# An antibody Fv on an acyl carrier protein: charge, backbone and a small greasy patch

How does an antibody hold a small protein whose exposed surface is largely acidic? The target is an acyl carrier protein from Nonomuraea, a member of the family that carries growing acyl chains during biosynthesis. The site addressed here mixes acidic side chains, a glycine-rich loop with exposed backbone, a few arginines and a modest patch of leucine and valine. A binder has to answer each of these at once.

Every structure and every binding effect described here comes from structure-based computation; none has been measured.

Target sequence: MRDADPADVDRHVTDIWNTVLAVGPGEADATFGELGGTALAALRMAAQIEDRLGVAIAPVTLLHDGTLGALLGRVRAEHAGRCGP

Starting binder, heavy then light variable domain: VH: EVQLQQSGAELVRAGSSVKMSCKASGYTFTDYNINWVKQRPGQGLEWIGYINPGKGRIKYNEKFKGKTTLTVDKSSSTAYMQLRSLTSEDSAVYFCARDGYVGPPSFIAYWGQGTTLTVSS VL: DIQMTQTTSSLSASLGDRVTISCRASQDVSFFLNWYQQKPDGTVKLLIYYANKLYSGVPSRFSGSGSGTDYSLTISNLEQEDIATYFCQQRYEPPITFGGGTKLEIK

Modelled complex:
């Protein structure tokens, strides 16, 4: 992993978010809850993030009704800690 | 080409309401959020909210929830913003502006020319 | 709410200069940071999105940089048409918020 790859982290997390929550047109700033996110969706997202990126995100973090931006920030911080500079 | 044509300048009395329009063309109106942004003279930009004409989702800046109502008319591809209980602090230029992207990461790409509102006592 | 601060409210520079306009967020916005140009006639245009991506049709003399809470817009080789006010804007979480603007004048 390289510190020049924040776009790869963002791409994977965005793909997972859009797919699990079935994001459609004009939903760029919708929260997890506004997109119909459930506890099951949170578990699926956390599992896929760990699978693709090696990052453990507690599913309850997603249930706090955050946006994709908040999730990206959290995953980037955890991903950088795993790979270091 | 994407265009947002806003209604003309308004001079209204304090305490009244005003409704301004934003006619969109050059794209599929129902696919993109329309934002509304306030700019008072000599000051920065303040986001009021947006409306998605297709899904009907509206997000308001909490500061403007009791003040504003966002609506659309899909048949005319026109977005509207109503401001109520006008005071001198509502005197500003108001922009409508379309998002340039349907999903994250998001940004506002296409801006109308602005509508100047002057509230008189 | 996330507050966006542009501490420099106005800036004078000469044609051909390089200038940097700073923007600070009250919390980490994770590159969800956009830059807009407002010409003296009031016309607003997007320049940079996602901190450092140049929007289609924008001259390459504009560039963005930064991360976390600190971001910058750099304009190289200033031209007369760059007389404008520049705003940063976060879209990390609602409400969408803008910096106070930096007015650029060419002396």

Residues prefixed H: or L: belong to the binder's heavy or light chain, and unprefixed residues belong to the target. Numbers simply count along each chain shown. Each step tests its substitutions on the reference, the best design so far. A step predicted to be better becomes the new reference; otherwise the reference stays.

## The light-chain loops and the Asp10–Arg76 face

What happens to affinity for the target when L:p.Ser30Gly, L:p.Asn52Asp and L:p.Tyr92Phe are introduced together into the binder?

Prediction: Affinity rises, and all three substitutions carry forward. In CDR-L3, L:Tyr92 packs on Gly69 alone, while L:Phe92 also reaches Leu72 and Arg76. L:Asp52 in CDR-L2 gains a slight contact with Arg11, and L:Gly30 in CDR-L1 stays at the edge of Asp10 and Arg76. The less polar phenylalanine probably suits Leu72, though the three changes cannot be credited separately.

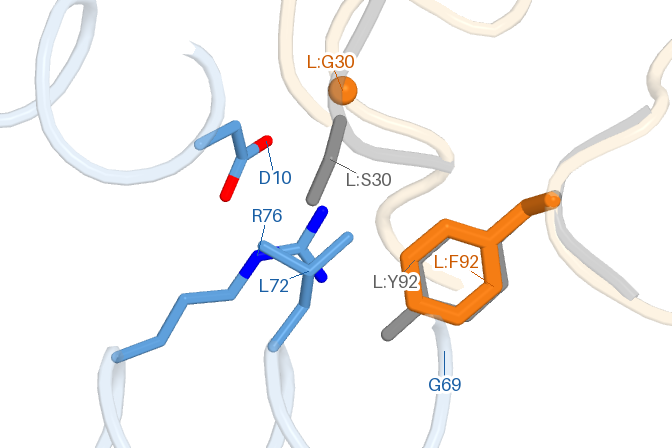
L:p.Tyr92Phe and L:p.Ser30Gly, old side chains gray and new ones orange, with target residues Asp10, Gly69, Leu72 and Arg76 in blue and the old binder laid onto the new pose. In every panel, a dashed line is a polar contact in that particular model; only those that persist from model to model count as bonds in the text.

Which direction does binding move with H:p.Lys55Asn and L:p.Phe31Thr?

Prediction: Downward, so the reference stays. H:Lys55 in CDR-H2 packs on Glu27 and forms a salt bridge with it; H:Asn55 keeps only a hydrogen bond. In CDR-L1, L:Phe31 packs on Asp10, Arg11 and Thr14, whereas L:Thr31 just grazes Asp10. Losing a charge pair and an aromatic surface together plausibly costs binding, but the shares are unknown.

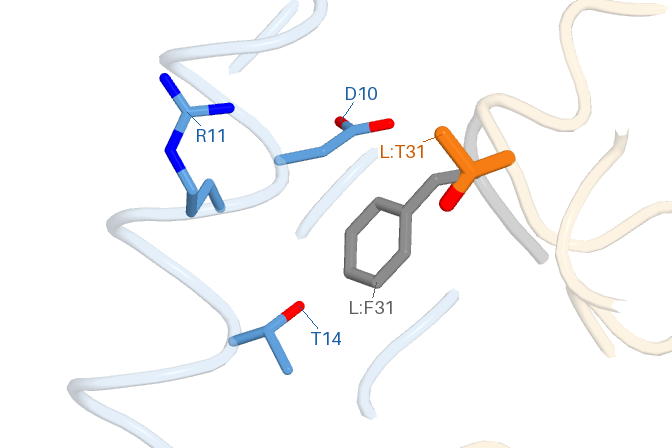
Close-up of L:p.Phe31Thr with target residues Asp10, Arg11 and Thr14.

Could H:p.Asp99Gln and L:p.Gly30Ile strengthen the binder's hold on the target?

Prediction: No, they likely weaken it by a large margin, and neither is kept. H:Asp99 in CDR-H3 has only a slight contact with Ala28, and L:Gly30 only slight ones with Asp10 and Arg76. The model cannot place either replacement with confidence. Contacts this small do not explain so large a drop.

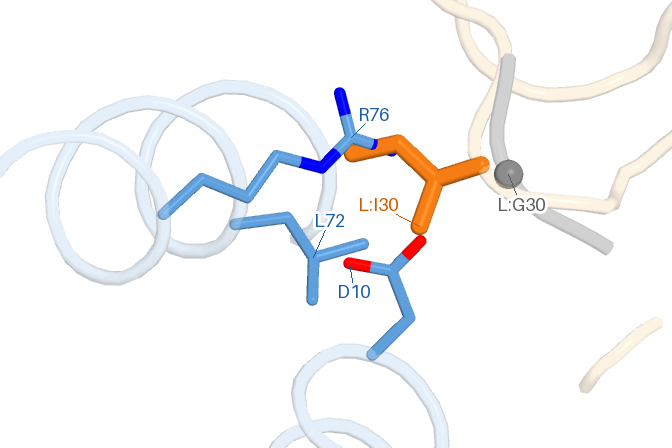
Close-up of L:p.Gly30Ile, the variant laid onto the earlier design's pose, with target residues Asp10, Leu72 and Arg76.

What happens to affinity for the target when H:p.Tyr101Asn and L:p.Phe92Pro are introduced into the binder?

Prediction: Affinity falls, and the reference is unchanged. Residue H:101 in CDR-H3 has no lasting target contact before or after. L:Phe92 packs on Gly69, Leu72 and Arg76, but L:Pro92 only skims Gly69. Proline's smaller, non-aromatic ring probably covers too little here. New contacts elsewhere, including H:Pro105 against Thr14, do not make up the difference in the prediction.

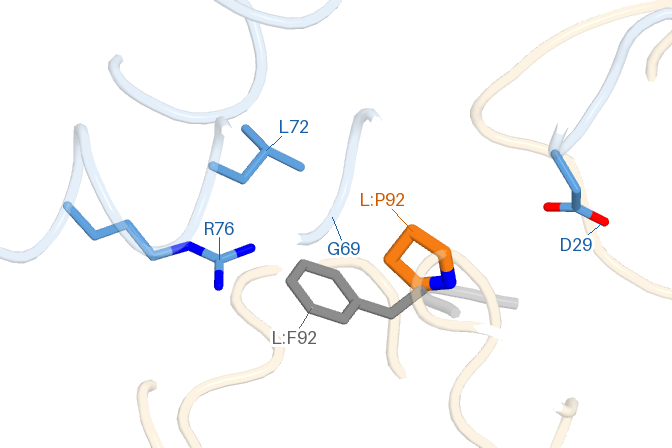
Close-up of L:p.Phe92Pro with target residues Asp29, Gly69, Leu72 and Arg76.

## CDR-H3 and its light-chain neighbors

Which direction does binding move with H:p.Pro104Gly and L:p.Phe31Arg?

Prediction: Downward; the reference holds. H:Pro104 packs on Asn18, Val23, Ala28 and Leu68, and its backbone hydrogen-bonds to Asn18. H:Gly104 leaves only faint contacts with Thr14 and Asn18, probably because it has no side chain to fill the space. L:Arg31 loses the packing of L:Phe31 and merely brushes Asp10. The binder also shifts on the target, which blurs any division of blame.

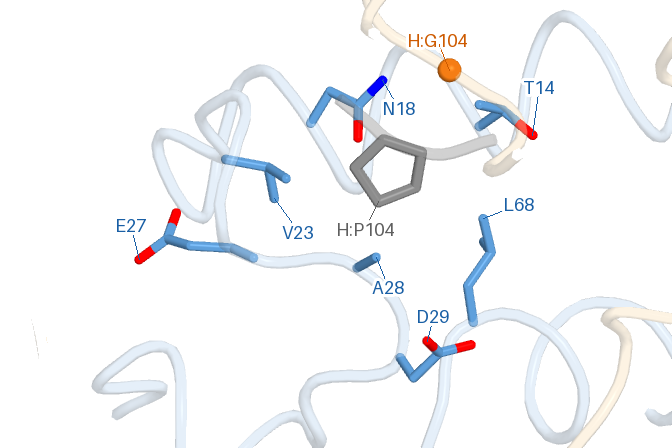
Close-up of H:p.Pro104Gly with target residues Thr14, Asn18, Val23, Glu27, Ala28, Asp29 and Leu68.

Could L:p.Phe31Tyr and L:p.Phe92Pro boost binding to the target?

Prediction: No, they likely reduce it greatly, and the reference remains. L:Tyr31 trades packing on Asp10, Arg11 and Thr14 for packing on Ala7, plus a backbone hydrogen bond to Asp10. L:Pro92 packs on Gly69 but loses Leu72 and Arg76, and nearby L:Phe32 lets go of Leu68. The reduced nonpolar cover is a likely contributor, though the pair is not separated.

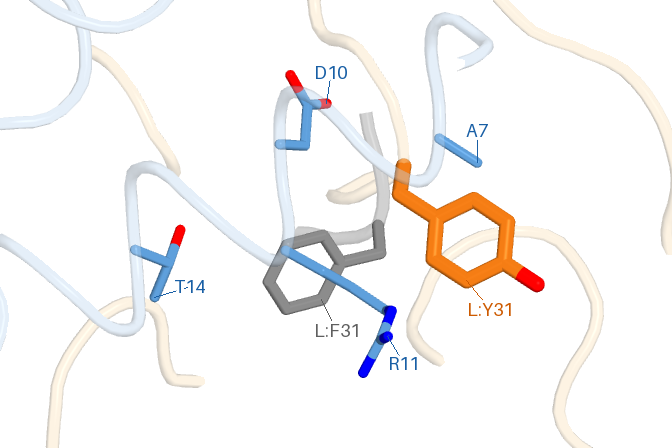
Close-up of L:p.Phe31Tyr with target residues Ala7, Asp10, Arg11 and Thr14.

What happens to affinity for the target when H:p.Ser106His and L:p.Phe32Ile are introduced into the binder?

Prediction: Affinity falls steeply, and neither substitution is kept. H:Ser106 hardly meets Ala28, while H:His106 packs on both Pro25 and Ala28. On the other chain, L:Phe32 packs on Leu68 and Leu72, and L:Ile32 holds no steady contact. Losing the aromatic ring from this leucine pair may outweigh the histidine's gains, but the step does not isolate it.

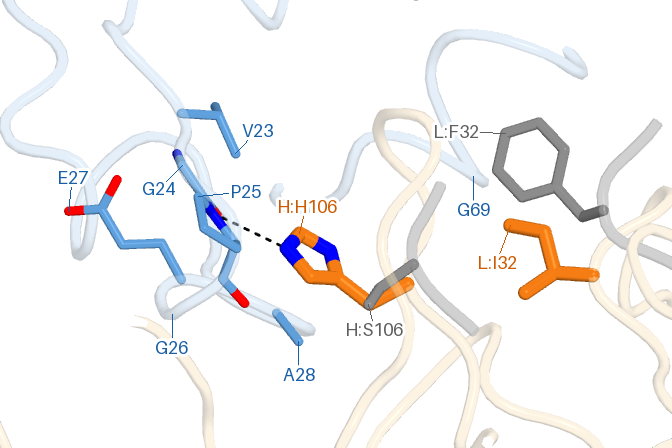
Close-up of H:p.Ser106His and L:p.Phe32Ile with target residues Val23, Gly24, Pro25, Gly26, Glu27, Ala28 and Gly69.

## CDR-L1 and CDR-L2 beside the arginines

Which direction does binding move with L:p.Gly30Gln and L:p.Asp52Gln?

Prediction: Sharply downward, leaving the reference as it is. L:Gly30 lies at the margin of Asp10 and Arg76, and L:Asp52 lightly meets Arg11. Neither glutamine settles into a confident position. The second substitution removes a negative charge near an arginine, but such slight contacts do not account for the size of the fall.

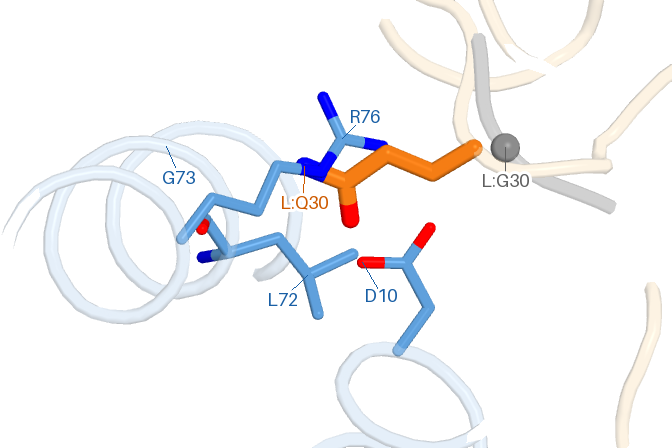
Close-up of L:p.Gly30Gln, the variant laid onto the earlier design's pose, with target residues Asp10, Leu72, Gly73 and Arg76.

Could H:p.Lys55Glu, L:p.Asp28Glu and L:p.Phe31Met together improve binding?

Prediction: No, they likely reduce it by a wide margin, so none is adopted. H:Lys55 pairs with Glu27; L:Asp28 forms a salt bridge with Arg76 and a backbone hydrogen bond to it, despite lying near the like-charged Asp10; L:Phe31 packs on Asp10, Arg11 and Thr14. None of the replacements is placed reliably. Setting H:Glu55 opposite Glu27 would be expected to repel, but three changes are mixed here.

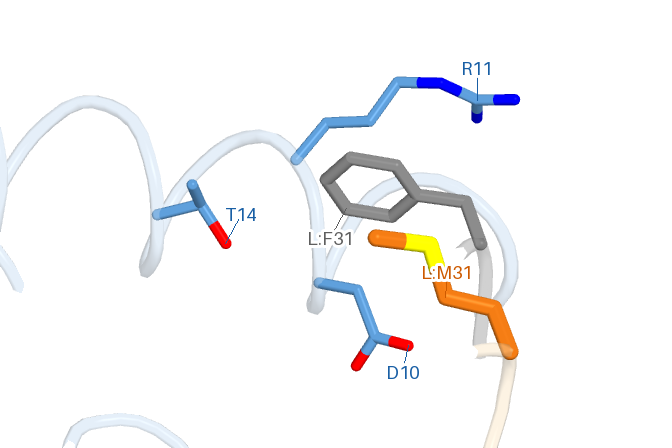
Close-up of L:p.Phe31Met with target residues Asp10, Arg11 and Thr14.

What happens to affinity for the target when L:p.Asp28Tyr, L:p.Gly30Arg and L:p.Phe31Tyr are introduced together into the binder?

Prediction: Affinity falls heavily, and the reference stands. L:Asp28 supplies the salt bridge to Arg76, L:Gly30 sits lightly between Asp10 and Arg76, and L:Phe31 packs alongside. The model gives no dependable position for any of the three new side chains. Replacing a negative charge with neutral tyrosine probably removes the partner Arg76 needs, although the other two changes may contribute.

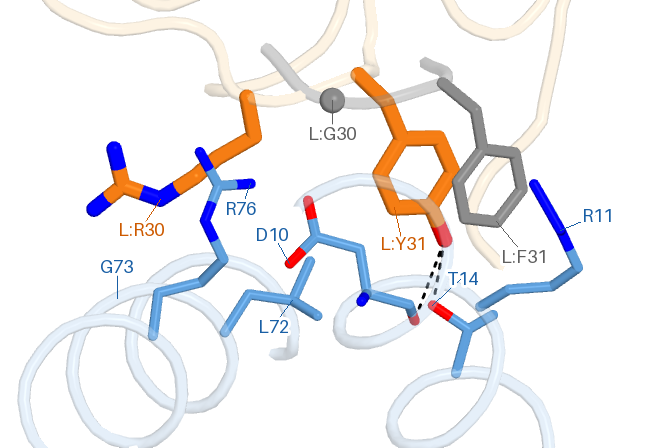
Close-up of L:p.Phe31Tyr and L:p.Gly30Arg with target residues Asp10, Arg11, Thr14, Leu72, Gly73 and Arg76.

## CDR-H3 against the Asn18–Ala28 stretch

Which direction does binding move with H:p.Pro104Thr and L:p.Glu93Asp?

Prediction: Upward, and both substitutions join the reference. H:Thr104 keeps the backbone hydrogen bond to Asn18 and the packing on Val23, but gives up proline's packing on Asn18, Ala28 and Leu68. In CDR-L3, L:Glu93 has no steady contact, whereas L:Asp93 hydrogen-bonds to Thr67. That new polar contact may help, but the gain belongs to the pair.

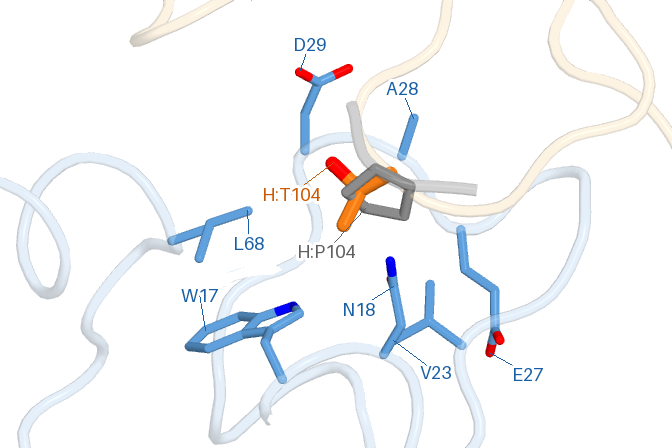
Close-up of H:p.Pro104Thr with target residues Trp17, Asn18, Val23, Glu27, Ala28, Asp29 and Leu68.

Could H:p.Val102Met and H:p.Gly103Leu strengthen binding to the target?

Prediction: Yes, they likely strengthen it, and both carry forward. H:Val102 only lightly meets Gly24, Pro25 and Gly26; H:Met102 packs firmly on Pro25. H:Gly103 makes slight contacts, while H:Leu103 packs on Asn18 and Val23. Larger nonpolar side chains probably cover this loop better. The side chain of H:Asn33 also gains a hydrogen bond to the backbone of Ala28, while H:Tyr50 loses its own there.

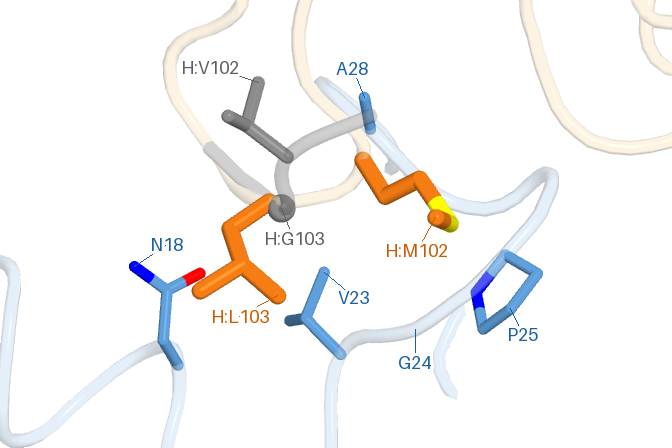
Close-up of H:p.Gly103Leu and H:p.Val102Met with target residues Asn18, Val23, Gly24, Pro25 and Ala28.

What happens to affinity for the target when H:p.Tyr101Ser and H:p.Leu103Asp are introduced into the binder?

Prediction: Affinity falls, and the reference is retained. H:Leu103 packs on Asn18 and Val23; H:Asp103 loses both and only touches the edge of Ala28. A charged side chain is probably a poor match for Val23. H:Tyr101 has just a slight contact with Ala28, and H:Ser101 has none that lasts, so its share is likely small but is not tested alone.

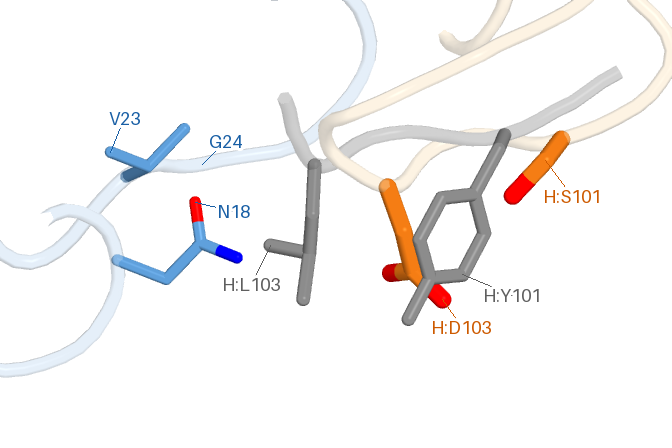
Close-up of H:p.Leu103Asp and H:p.Tyr101Ser with target residues Asn18, Val23 and Gly24.

## Salt bridges and aromatic packing across both chains

Which direction does binding move with L:p.Asp28Tyr and L:p.Arg91Tyr?

Prediction: Far downward, with no change to the reference. L:Asp28 forms a salt bridge with Arg76, and L:Arg91 in CDR-L3 forms one with Asp29. Tyrosine carries no charge to replace either, which plausibly explains much of the loss. Neither tyrosine is positioned with confidence, so their new contacts cannot be read.

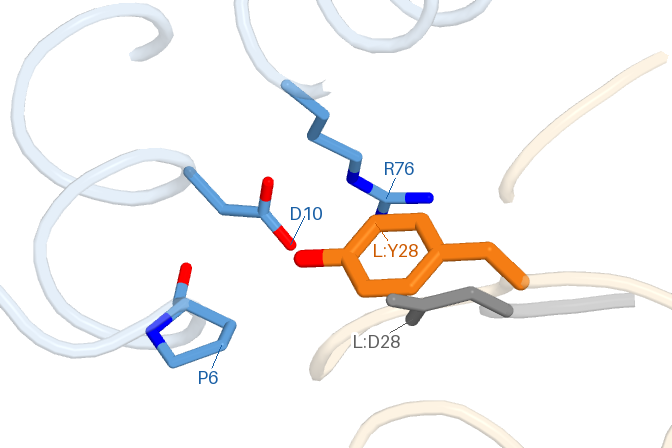
Close-up of L:p.Asp28Tyr, the variant laid onto the earlier design's pose, with target residues Pro6, Asp10 and Arg76.

Could H:p.Asn33Asp and L:p.Phe92Met improve the binder's grip on the target?

Prediction: No, they likely loosen it substantially, and the reference stays. The side chain of H:Asn33 in CDR-H1 hydrogen-bonds to the backbone of Ala28; H:Asp33 only lightly meets Gly26 and Ala28. L:Met92 still packs on Gly69 and Arg76 but no longer on Leu72. Another negative charge may suit this acidic region poorly, though the methionine could share the cost.

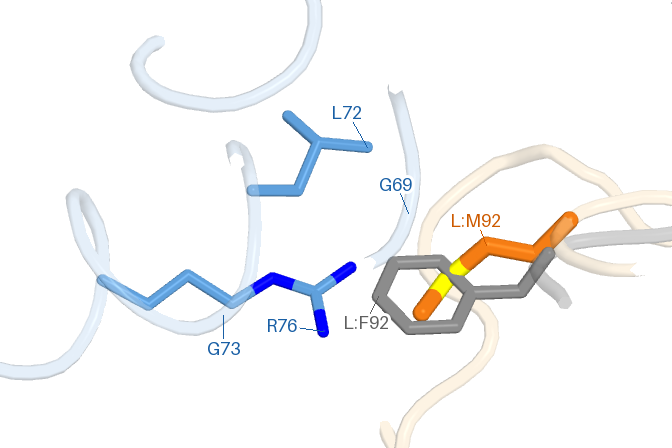
Close-up of L:p.Phe92Met with target residues Gly69, Leu72, Gly73 and Arg76.

What happens to affinity for the target when L:p.Asp28Glu and L:p.Pro94Val are introduced into the binder?

Prediction: Affinity falls by a large amount, and neither is kept. L:Asp28 pairs with Arg76, and L:Pro94 in CDR-L3 packs on Thr67. Glutamate preserves the negative charge but is longer, so side-chain length may matter at this position. With neither new residue confidently placed, the contacts leave the result largely unexplained.

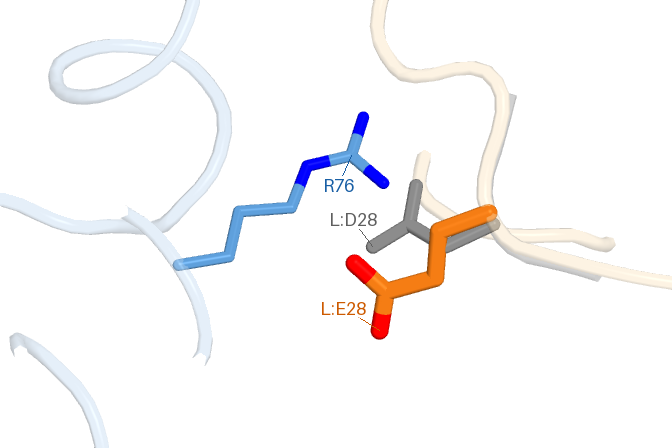
Close-up of L:p.Asp28Glu, the variant laid onto the earlier design's pose, with target residue Arg76.

Which direction does binding move with H:p.Met102Val and L:p.Phe92Tyr?

Prediction: Downward, so the reference persists. H:Val102 still packs on Pro25. L:Tyr92 keeps the packing on Gly69, Leu72 and Arg76, and its side chain adds a hydrogen bond to the backbone of Gly69. Elsewhere, H:Asn33 loses its hydrogen bond to the backbone of Ala28 and H:Thr104 its packing on Asp29. These mixed changes do not clearly explain the decline.

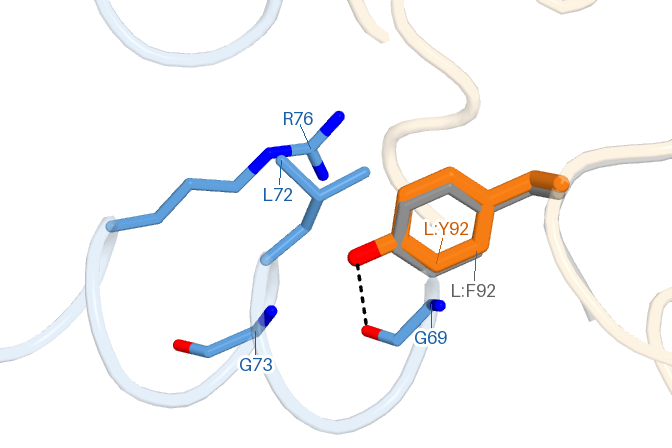
Close-up of L:p.Phe92Tyr with target residues Gly69, Leu72, Gly73 and Arg76.

Could H:p.Arg57Tyr, H:p.Tyr101Leu and H:p.Leu103Ile together boost binding?

Prediction: No, they likely reduce it severely, and the reference stays. H:Arg57 in CDR-H2 forms a salt bridge with Glu34, packs on it and Ala30, and hydrogen-bonds through its side chain to the backbone of Gly26. H:Tyr57 packs only on Glu27. H:Ile103 retains the contacts with Asn18 and Val23, and H:Leu101 has no steady contact. The lost positive charge is the likeliest reason, though not an isolated one.

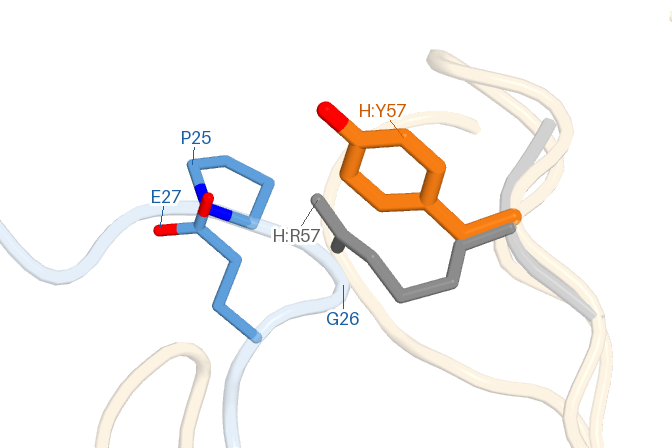
Close-up of H:p.Arg57Tyr, the old binder laid onto the new pose, with target residues Pro25, Gly26 and Glu27.

## The whole interface

Which design leads? The best prediction belongs to the reference carrying H:p.Val102Met, H:p.Gly103Leu, H:p.Pro104Thr, L:p.Ser30Gly, L:p.Asn52Asp, L:p.Tyr92Phe and L:p.Glu93Asp. It is predicted to bind far better than the starting design.

Final binder, heavy then light variable domain: VH: EVQLQQSGAELVRAGSSVKMSCKASGYTFTDYNINWVKQRPGQGLEWIGYINPGKGRIKYNEKFKGKTTLTVDKSSSTAYMQLRSLTSEDSAVYFCARDGYMLTPSFIAYWGQGTTLTVSS VL: DIQMTQTTSSLSASLGDRVTISCRASQDVGFFLNWYQQKPDGTVKLLIYYADKLYSGVPSRFSGSGSGTDYSLTISNLEQEDIATYFCQQRFDPPITFGGGTKLEIK

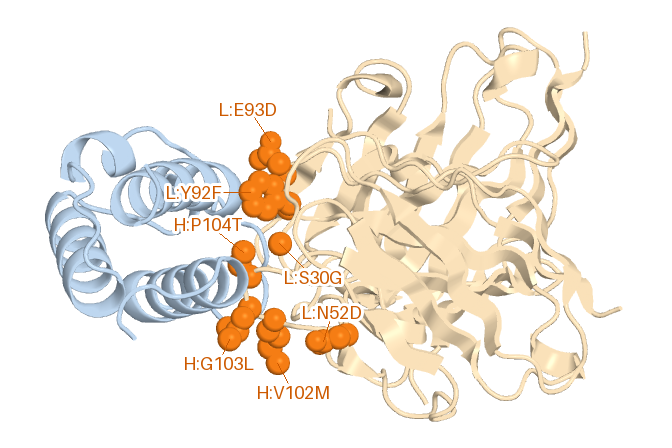
The whole final complex, target pale blue and binder pale orange, with side chains that differ from the start as orange spheres.

What does this target want from a binder? The predictions favor matched charges around its acidic rim: positive side chains at H:55, H:57 and L:91 facing Glu27, Glu34 and Asp29, and aspartate at L:28 facing Arg76. Every replacement tried at these positions belongs to a losing combination, including the glutamate at L:28 that keeps the charge.

They also favor aromatic rings at L:31, L:32 and L:92. Phenylalanine is the best residue tried at each, although its replacements were never tested alone. At H:102 and H:103, methionine and leucine cover Pro25, Asn18 and Val23, while aspartate at H:103 appears in a weaker design. H:104 tolerates threonine better than glycine in the combinations tried, and asparagine at H:33 can reach the loop backbone.

What is best avoided? The predictions argue against reversing charge at H:55, neutralizing the salt-bridge positions, or putting larger side chains at L:30, where glycine outlasts isoleucine, glutamine and arginine. Those warnings remain provisional, because every step changes more than one residue.